# Mutations at the interface of a minibinder and a Bacillales restriction endonuclease

The target was a restriction endonuclease from Bacillales, possibly a single domain of the enzyme. Its site comprised an exposed strand edge, an adjoining nonpolar surface flanked by basic residues, and a stretch of helix and loop. An 87-residue minibinder met these mainly through its first strand and first helix.

Target sequence: MIYKDNFFAVAECKRYSKTNKVTRPDIQKFHSAIIDCKADKGFFITTGEFTKYAESYVLDKPIKLINGEKLVEMIQHGTKFGANSYMKNLLE

Starting binder sequence: QVEVEIFADDPKAGNIAAWAIMMEFGPPVDELPLHIYLKDGDGYTLVKIITFKRDNGEVTFRVDRYNKKGELVSSRTFDTLAEALLA

Modelled complex:
Amino acid sequence: MIYKDNFFAVAECKRYSKTNKVTRPDIQKFHSAIIDCKADKGFFITTGEFTKYAESYVLDKPIKLINGEKLVEMIQHGTKFGANSYMKNLLE
Amino acid sequence: QVEVEIFADDPKAGNIAAWAIMMEFGPPVDELPLHIYLKDGDGYTLVKIITFKRDNGEVTFRVDRYNKKGELVSSRTFDTLAEALLA
């Protein structure tokens, strides 16, 4: 049996509207933070959307982008953790 | 061992991120806390969500909240993540 001793990730969440998309410069700043704190992976989460340039930027990087559409899906299928109306309302 | 630190500008953003991370990794194995750093002025407050698996297989969540000085100000236990995040 082989164990990895450390897996360290960081996450950031921005509650943006659909018209205020997360841009490539936003993700580049987050990528610099991942490097500075020596994380193995990053999660950038938004209630809104990412630009196609932000999405293209992460294709070769240890960064997962989670947009509002994916968040709705996660809540709808997340009965394992007791999903409730509060979590659904956060994505309103 | 999985360690995730969440940075959020407000409690709602922190709760959304915590939910997404739990869906991504599932319940933490063992007692590793999820650390949520909530922006509060030019500093941060800390919320630790600690998952326990009881002998009967039931999962519970302890939420420890710290002020900007790093002092523990509350510690409560909940049967669901949704209840823990509402507290």
């Amino acid at each position: 049996m082989i164990y990895k001793d450390n897996f360290f990730a960081v996450a950031e969440c921005k509650r943006y509207s659909k018209t205020n998309k997360v841009t490539r410069p936003d993700i580049q700043k987050f990528h610099s933070a991942i490097i500075d704190c020596k994380a193995d992976k990053g999660f950038f989460i938004t209630t809104g959307e990412f630009t196609k340039y932000a999405e293209s930027y992460v294709l070769d990087k240890p960064i997962k982008l989670i947009n509002g559409e994916k968040l709705v899906e996660m809540i709808q299928h997340g009965t394992k953790f007791g999903a409730n109306s509060y979590m659904k309302n956060l994505l309103e | 061992q999985v360690e995730v630190e969440i940075f959020a500008d407000d409690p709602k953003a922190g709760n959304i991120a915590a939910w997404a991370i739990m869906m991504e990794f599932g319940p933490p194995v063992d007692e590793l806390p999820l650390h949520i750093y909530l922006k509060d002025g030019d500093g941060y407050t800390l919320v630790k969500i600690i998952t326990f698996k009881r002998d009967n297989g039931e999962v519970t969540f302890r939420v420890d909240r710290y002020n900007k000085k790093g002092e523990l100000v509350s510690s409560r236990t909940f049967d669901t993540l949704a209840e823990a995040l509402l507290a």

All structures and outcomes were computational predictions, and none was confirmed by experiment. Each variant was built on and compared with the baseline, the best design at that point. Its mutations came together, so none could be credited alone. Residues belong to the binder unless assigned to the target.

## p.Gln1Ser + p.Pro28Lys + p.Leu86Gln

Gln1 made a backbone hydrogen bond with target Phe7, Pro28 had no stable contact, and Leu86 lay against target Tyr86. The variant ranked better and became the baseline. Ser1 kept the backbone bond and added a hydrogen bond to target Asn6, perhaps securing the strand's end. Gln86 retained its predecessor's contact, while Lys28 stayed clear of the target.

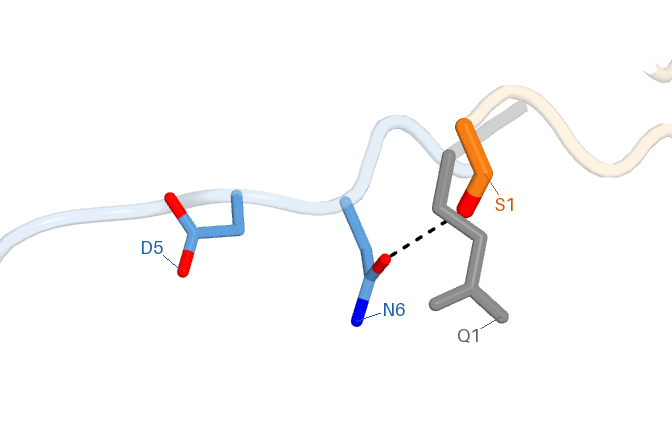
The p.Gln1Ser site beside target Asp5 and Asn6, with the old side chain gray, the new one orange and target residues blue. Dashes in these pictures mark polar contacts in a single prediction; only those that persist from model to model count as bonds in the text.

## p.Val4Glu + p.Phe7Val

In the first strand, Val4 rested on target Ala9, and the backbone of Phe7 paired with target Ala11. This variant ranked far worse, with no reliable binding arrangement predicted. Placing a carboxylate against a nonpolar surface may have been costly.

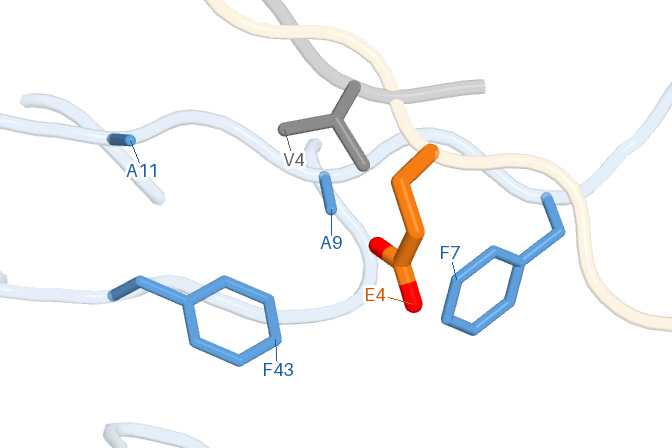
p.Val4Glu with target Phe7, Ala9, Ala11 and Phe43.

## p.Asp9Phe + p.Leu85Tyr

Loop residue Asp9 formed a salt bridge with target Lys14, and Leu85 in the second helix touched target Met87. The pair ranked far worse, leaving the binder's placement uncertain. Phenylalanine cannot form that salt bridge, which offered one explanation.

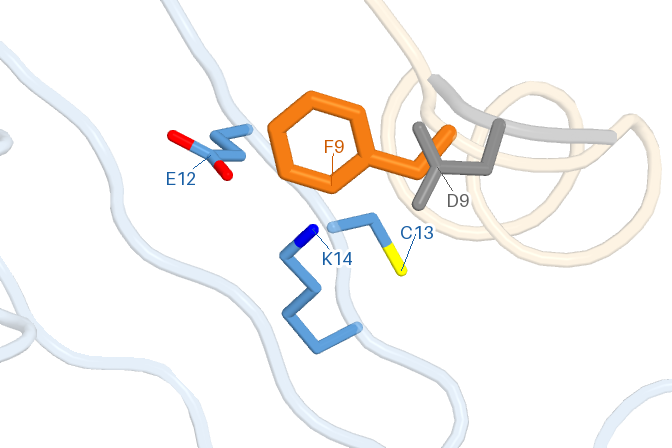
p.Asp9Phe overlaid on the earlier pose, near target Glu12, Cys13 and Lys14.

## p.Asp9Gly + p.Lys12Leu + p.Phe25Asp

Asp9 paired with target Lys14. In the first helix, Lys12 contacted target Arg15 and Leu90, and Phe25 met target Phe7 and Phe43. A far worse ranking followed, without a dependable model of the complex. Losing the salt bridge and putting charge into an aromatic patch could both have contributed.

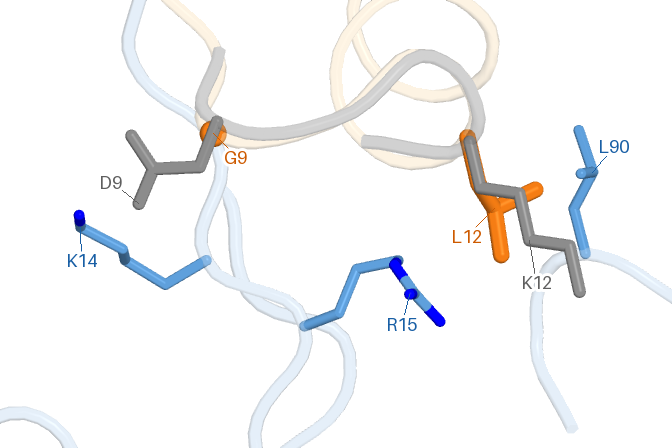
p.Lys12Leu and p.Asp9Gly overlaid on the earlier pose, with target Lys14, Arg15 and Leu90.

## p.Ala13Gln + p.Glu24Lys

Helical Ala13 sat against target Cys13 and Arg15, while Glu24 touched target Phe43 and formed a salt bridge with target Lys64. The variant ranked worse. Gln13 kept the same neighbours, but Lys24 brought positive charge close to target Lys64, probably turning attraction into repulsion.

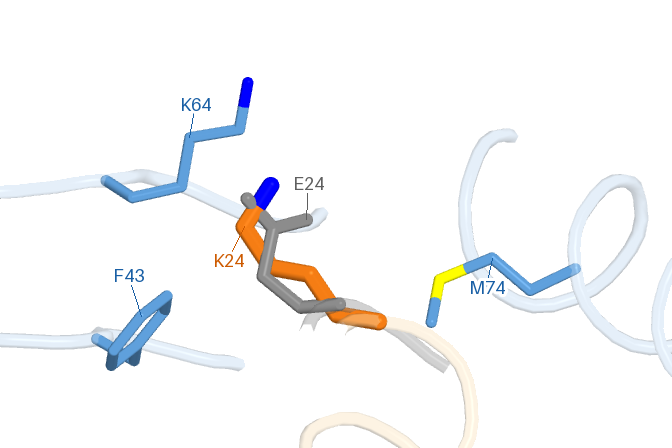
p.Glu24Lys with target Phe43, Lys64 and Met74.

## p.Glu3Pro + p.Asp10Asn

The backbone of Glu3 hydrogen-bonded to target Phe7 and Ala9, and loop residue Asp10 paired with target Arg15. Together these mutations ranked far worse. Pro3 only grazed the target, and neutral Asn10 lost the salt bridge. Proline lacks an amide hydrogen, so it probably disrupted strand pairing; the backbone bond from Ser1 also disappeared.

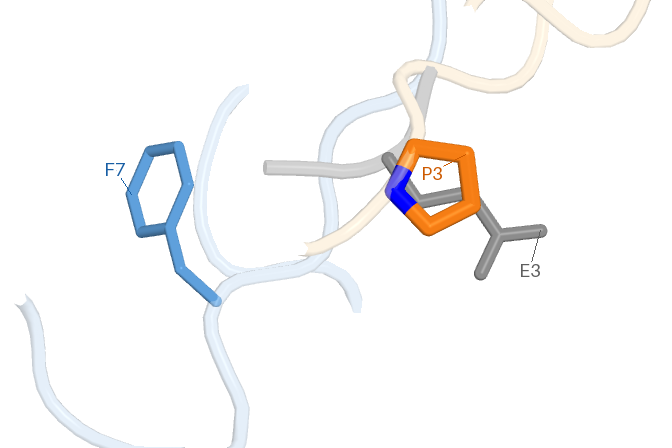
p.Glu3Pro beside target Phe7.

## p.Ile16Leu + p.Glu24Arg

Ile16 nestled among target Cys13, Arg15, Leu71, Leu90 and Leu91, and Glu24 paired with target Lys64. The result ranked worse. Leu16 kept most of that packing but lost target Arg15. Arg24 approached target Lys41 and Lys64, again suggesting that positive charge was unsuitable here.

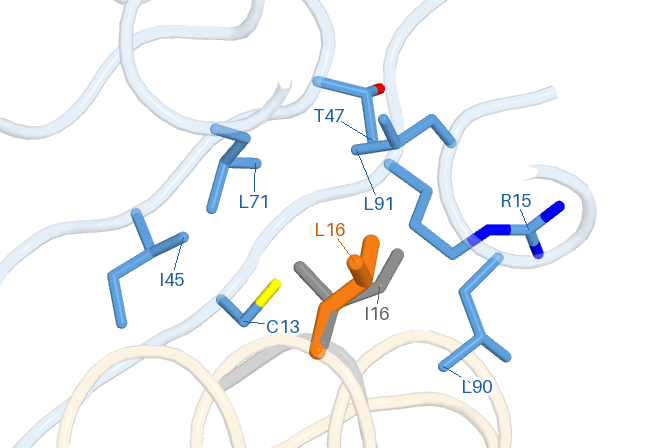
p.Ile16Leu among target Cys13, Arg15, Leu71, Leu90 and Leu91.

## p.Ser1Pro + p.Glu3Leu + p.Lys12Ser

Ser1 hydrogen-bonded to target Asn6, Glu3 paired with the target strand, and Lys12 touched target Arg15 and Leu90. This combination ranked worse. Strand pairing survived, Leu3 reached target Phe8, and Ser12 hydrogen-bonded to target Arg15. These gains may not have offset the loss of the hydrogen bond to target Asn6 and of the Asp10 salt bridge.

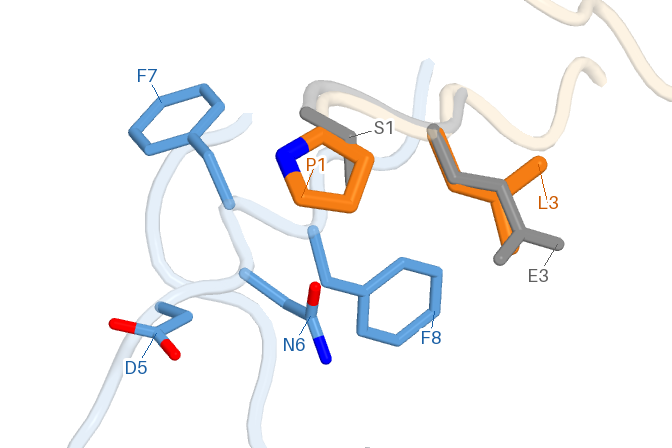
p.Ser1Pro and p.Glu3Leu along target Asp5, Asn6, Phe7 and Phe8.

## p.Glu3Gly + p.Lys12Arg + p.Ile16Met

Glu3 supplied strand pairing, while Lys12 and Ile16 both contacted target Arg15 and Leu90. The variant ranked far worse than the baseline. Gly3 kept the backbone bonds, although its flexibility may have weakened the strand. Arg12 bonded to the backbone of target Asn89 but lay near the like charge of target Arg15. Met16 reached target Thr47 while leaving target Leu90 and Leu91, plausibly loosening the hydrophobic packing.

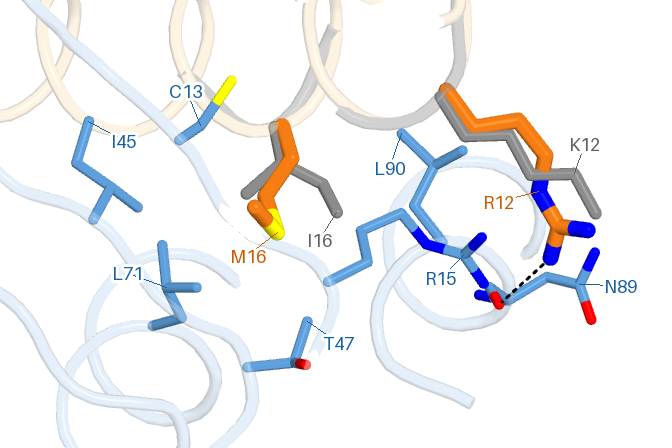
p.Ile16Met and p.Lys12Arg with target Cys13, Arg15, Thr47, Asn89 and Leu90.

## p.Val2Gln + p.Trp19Met

Val2 touched target Phe7. Helical Trp19 hydrogen-bonded to the backbone of target Met74 and covered target Ile75, Gly78, Phe81, Ala83 and Met87. The ranking was essentially unchanged, and the baseline was retained. Gln2 still met target Phe7, and Met19 kept only target Ile75 and Met87, suggesting that the indole's wider reach was not essential.

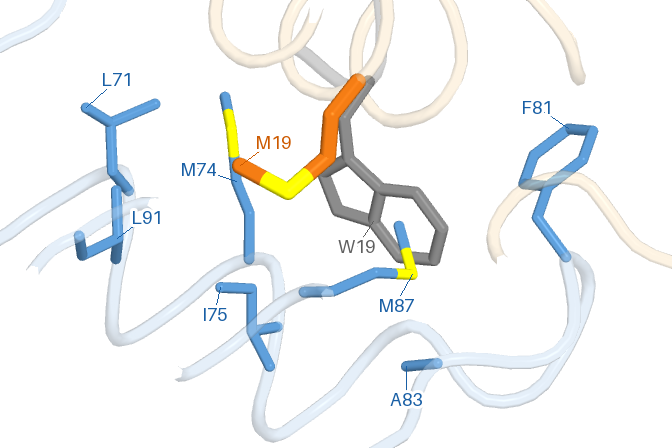
p.Trp19Met with target Met74, Ile75, Phe81, Ala83 and Met87.

## p.Asp10Gly + p.Ala13Leu

Asp10 formed a salt bridge with target Arg15, and Ala13 touched both that residue and target Cys13. These mutations ranked worse. Gly10 made no lasting contact. Leu13 kept alanine's partners, but Lys12 and Ile16 lost target Arg15, possibly reflecting crowding or the missing charge pair.

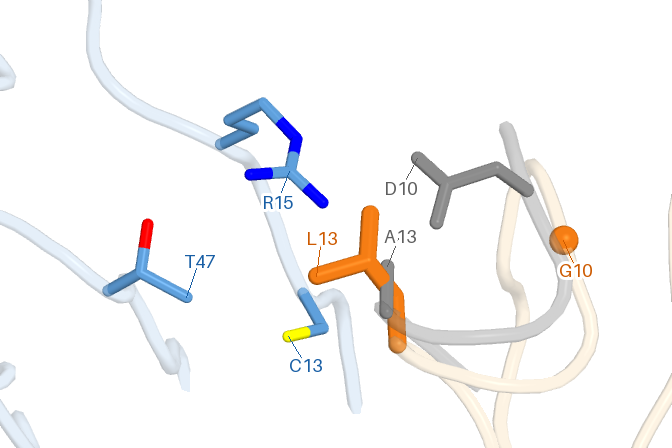
p.Ala13Leu and p.Asp10Gly with target Cys13, Arg15 and Thr47.

## p.Ala13Met + p.Leu85Ile

Ala13 faced target Cys13 and Arg15, and Leu85 contacted target Met87. The outcome was a worse ranking. Met13 extended to target Lys14 and Thr47, and Ile85 shifted to target Tyr86. Ile16 meanwhile lost target Cys13 and Arg15, so the larger residue at position 13 may have gained contacts at its neighbour's expense.

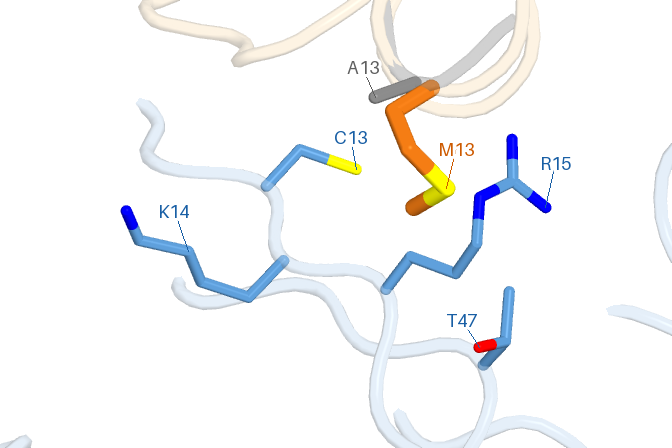
p.Ala13Met with target Cys13, Lys14, Arg15 and Thr47.

## p.Pro27Asp + p.Val59Tyr

Neither Pro27, in a loop, nor Val59, in the fourth strand, held a stable target contact in the baseline. The variant ranked better and was carried forward. Asp27 formed a salt bridge with target Lys80, and Tyr59 leaned on target Phe81. Complementary charge and aromatic packing on this target loop apparently outweighed several contacts lost by Trp19.

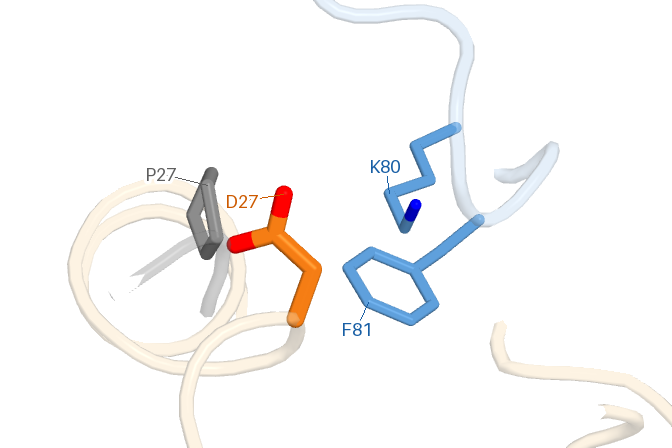
p.Pro27Asp beside target Lys80 and Phe81.

## p.Val4Leu + p.Tyr59His + p.Phe61Met

Val4 rested on target Ala9, while Tyr59 contacted target Phe81 and nearby Phe61 brushed it. This set ranked far worse. Leu4 additionally reached target Phe43, His59 still met target Phe81, and Met61 lost contact. These modest changes did not explain the size of the decline.

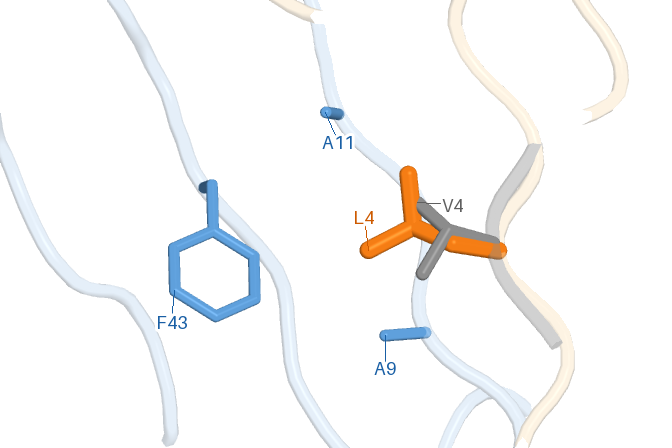
p.Val4Leu with target Ala9, Ala11 and Phe43.

## p.Ile21Met + p.Ala82Lys

Ile21 in the first helix touched target Phe43, and Ala82 in the second touched target Ala83. Ranking better, this variant replaced the baseline. Met21 contacted target Ala11 as well as Phe43, its flexible chain perhaps fitting that nonpolar surface more fully. Lys82 kept alanine's contact, and Trp19 gained a hydrogen bond to the backbone of target Gly82.

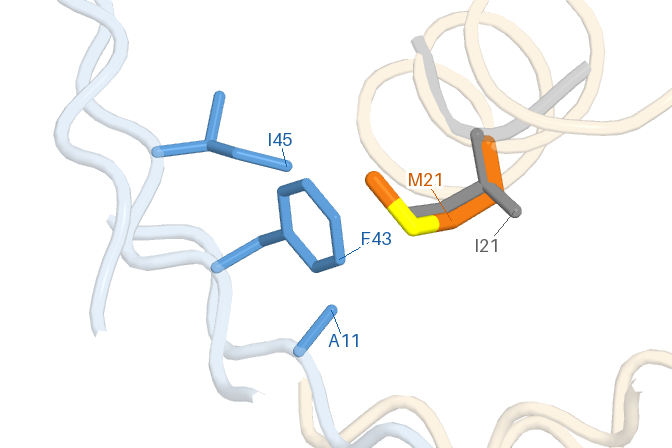
p.Ile21Met with target Ala11, Phe43 and Ile45.

## p.Ala17Leu + p.Asp27Ala + p.Gln86Met

Helical Ala17 lightly touched target Cys13 and Ile45, Asp27 paired with target Lys80, and Gln86 lay against target Tyr86. The variant ranked far worse, and its position on the target was unresolved. Leu17 may have been too bulky, while Ala27 could not sustain the salt bridge.

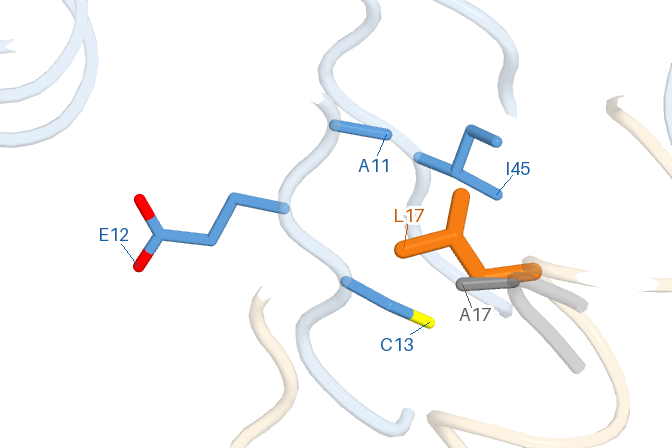
p.Ala17Leu with target Ala11, Glu12, Cys13 and Ile45.

## p.Glu5Ile + p.Ala13Glu + p.Asn15Val

Glu5 touched target Phe8 and made backbone bonds with target Ala9 and Ala11. Ala13 met target Cys13 and Arg15, and helical Asn15 hydrogen-bonded to target Tyr86. The combination ranked far worse. Ile5 preserved its contacts and Glu13 bonded to the backbone of target Arg15, but Val15 exchanged its hydrogen bond for packing on target Leu90. Phe7 also lost a backbone bond with target Cys13, consistent with crowding near position 13.

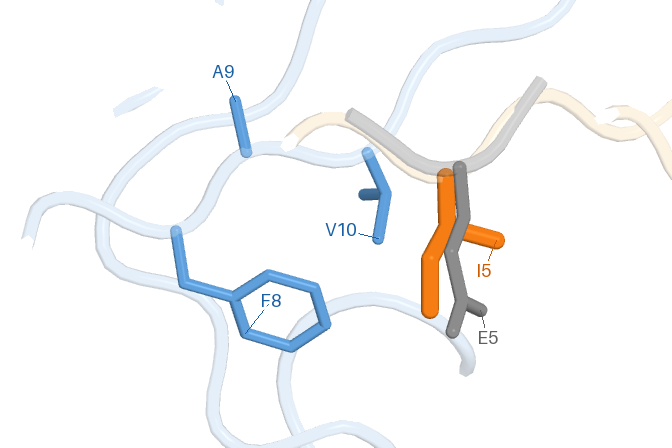
p.Glu5Ile beside target Phe8, Ala9 and Val10.

## p.Ala17Lys + p.Leu81Phe

Ala17 lay just within reach of target Cys13 and Ile45, and Leu81 in the second helix contacted target Phe81 and Ala83. This pair ranked far worse and yielded no trustworthy pose. As with leucine, a large residue at position 17 may have obstructed the helix's approach.

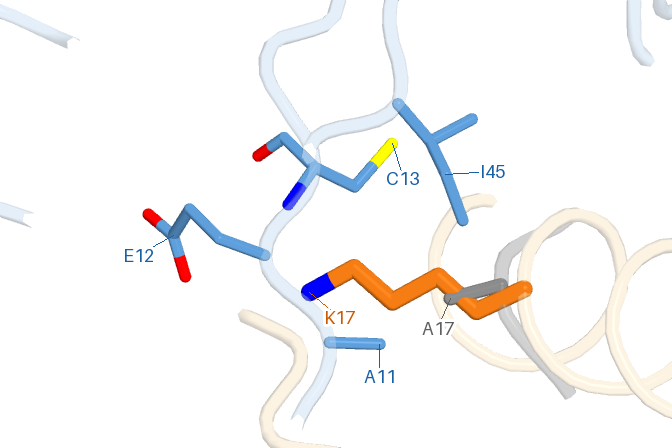
p.Ala17Lys with target Ala11, Glu12, Cys13 and Ile45.

## The resulting design

The best design carried p.Gln1Ser + p.Ile21Met + p.Pro27Asp + p.Pro28Lys + p.Val59Tyr + p.Ala82Lys + p.Leu86Gln. It ranked far better than the starting binder, with a confidently predicted interface.

Final binder sequence: SVEVEIFADDPKAGNIAAWAMMMEFGDKVDELPLHIYLKDGDGYTLVKIITFKRDNGEYTFRVDRYNKKGELVSSRTFDTLKEALQA

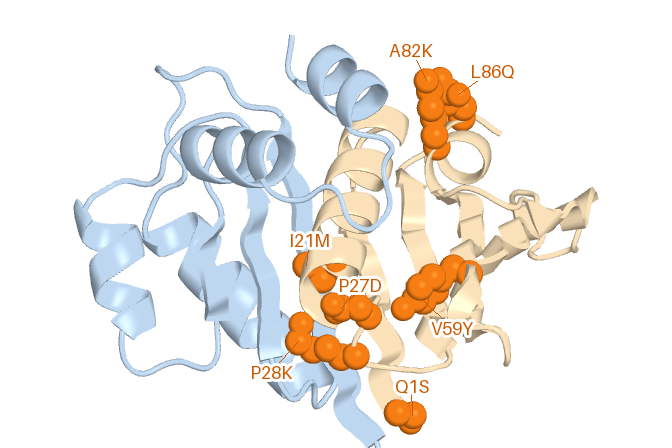
The whole final complex, with the target pale blue, the binder pale orange and side chains differing from the start as orange spheres.

## What the target wanted from a binder

The predictions favored continuous backbone pairing between binder residues 1 to 7 and the target strand, with serine at position 1 and valine at 4. They also favored acidic residues at 9, 10, 24 and 27, facing target Lys14, Arg15, Lys64 and Lys80, respectively.

Hydrophobic packing came from Ile16 among the target leucines, Met21 and Phe25 against target Phe43, and Tyr59 and Leu81 against target Phe81. Asn15 supplied a hydrogen bond to target Tyr86, while position 19 appeared to accept either tryptophan or methionine.

Although always inferred from combined mutations, the features to avoid were larger side chains at 13 and 17, proline or glycine at 3, acidic residues at the nonpolar positions 4 and 25, and removal or reversal of the charges facing the target's basic residues.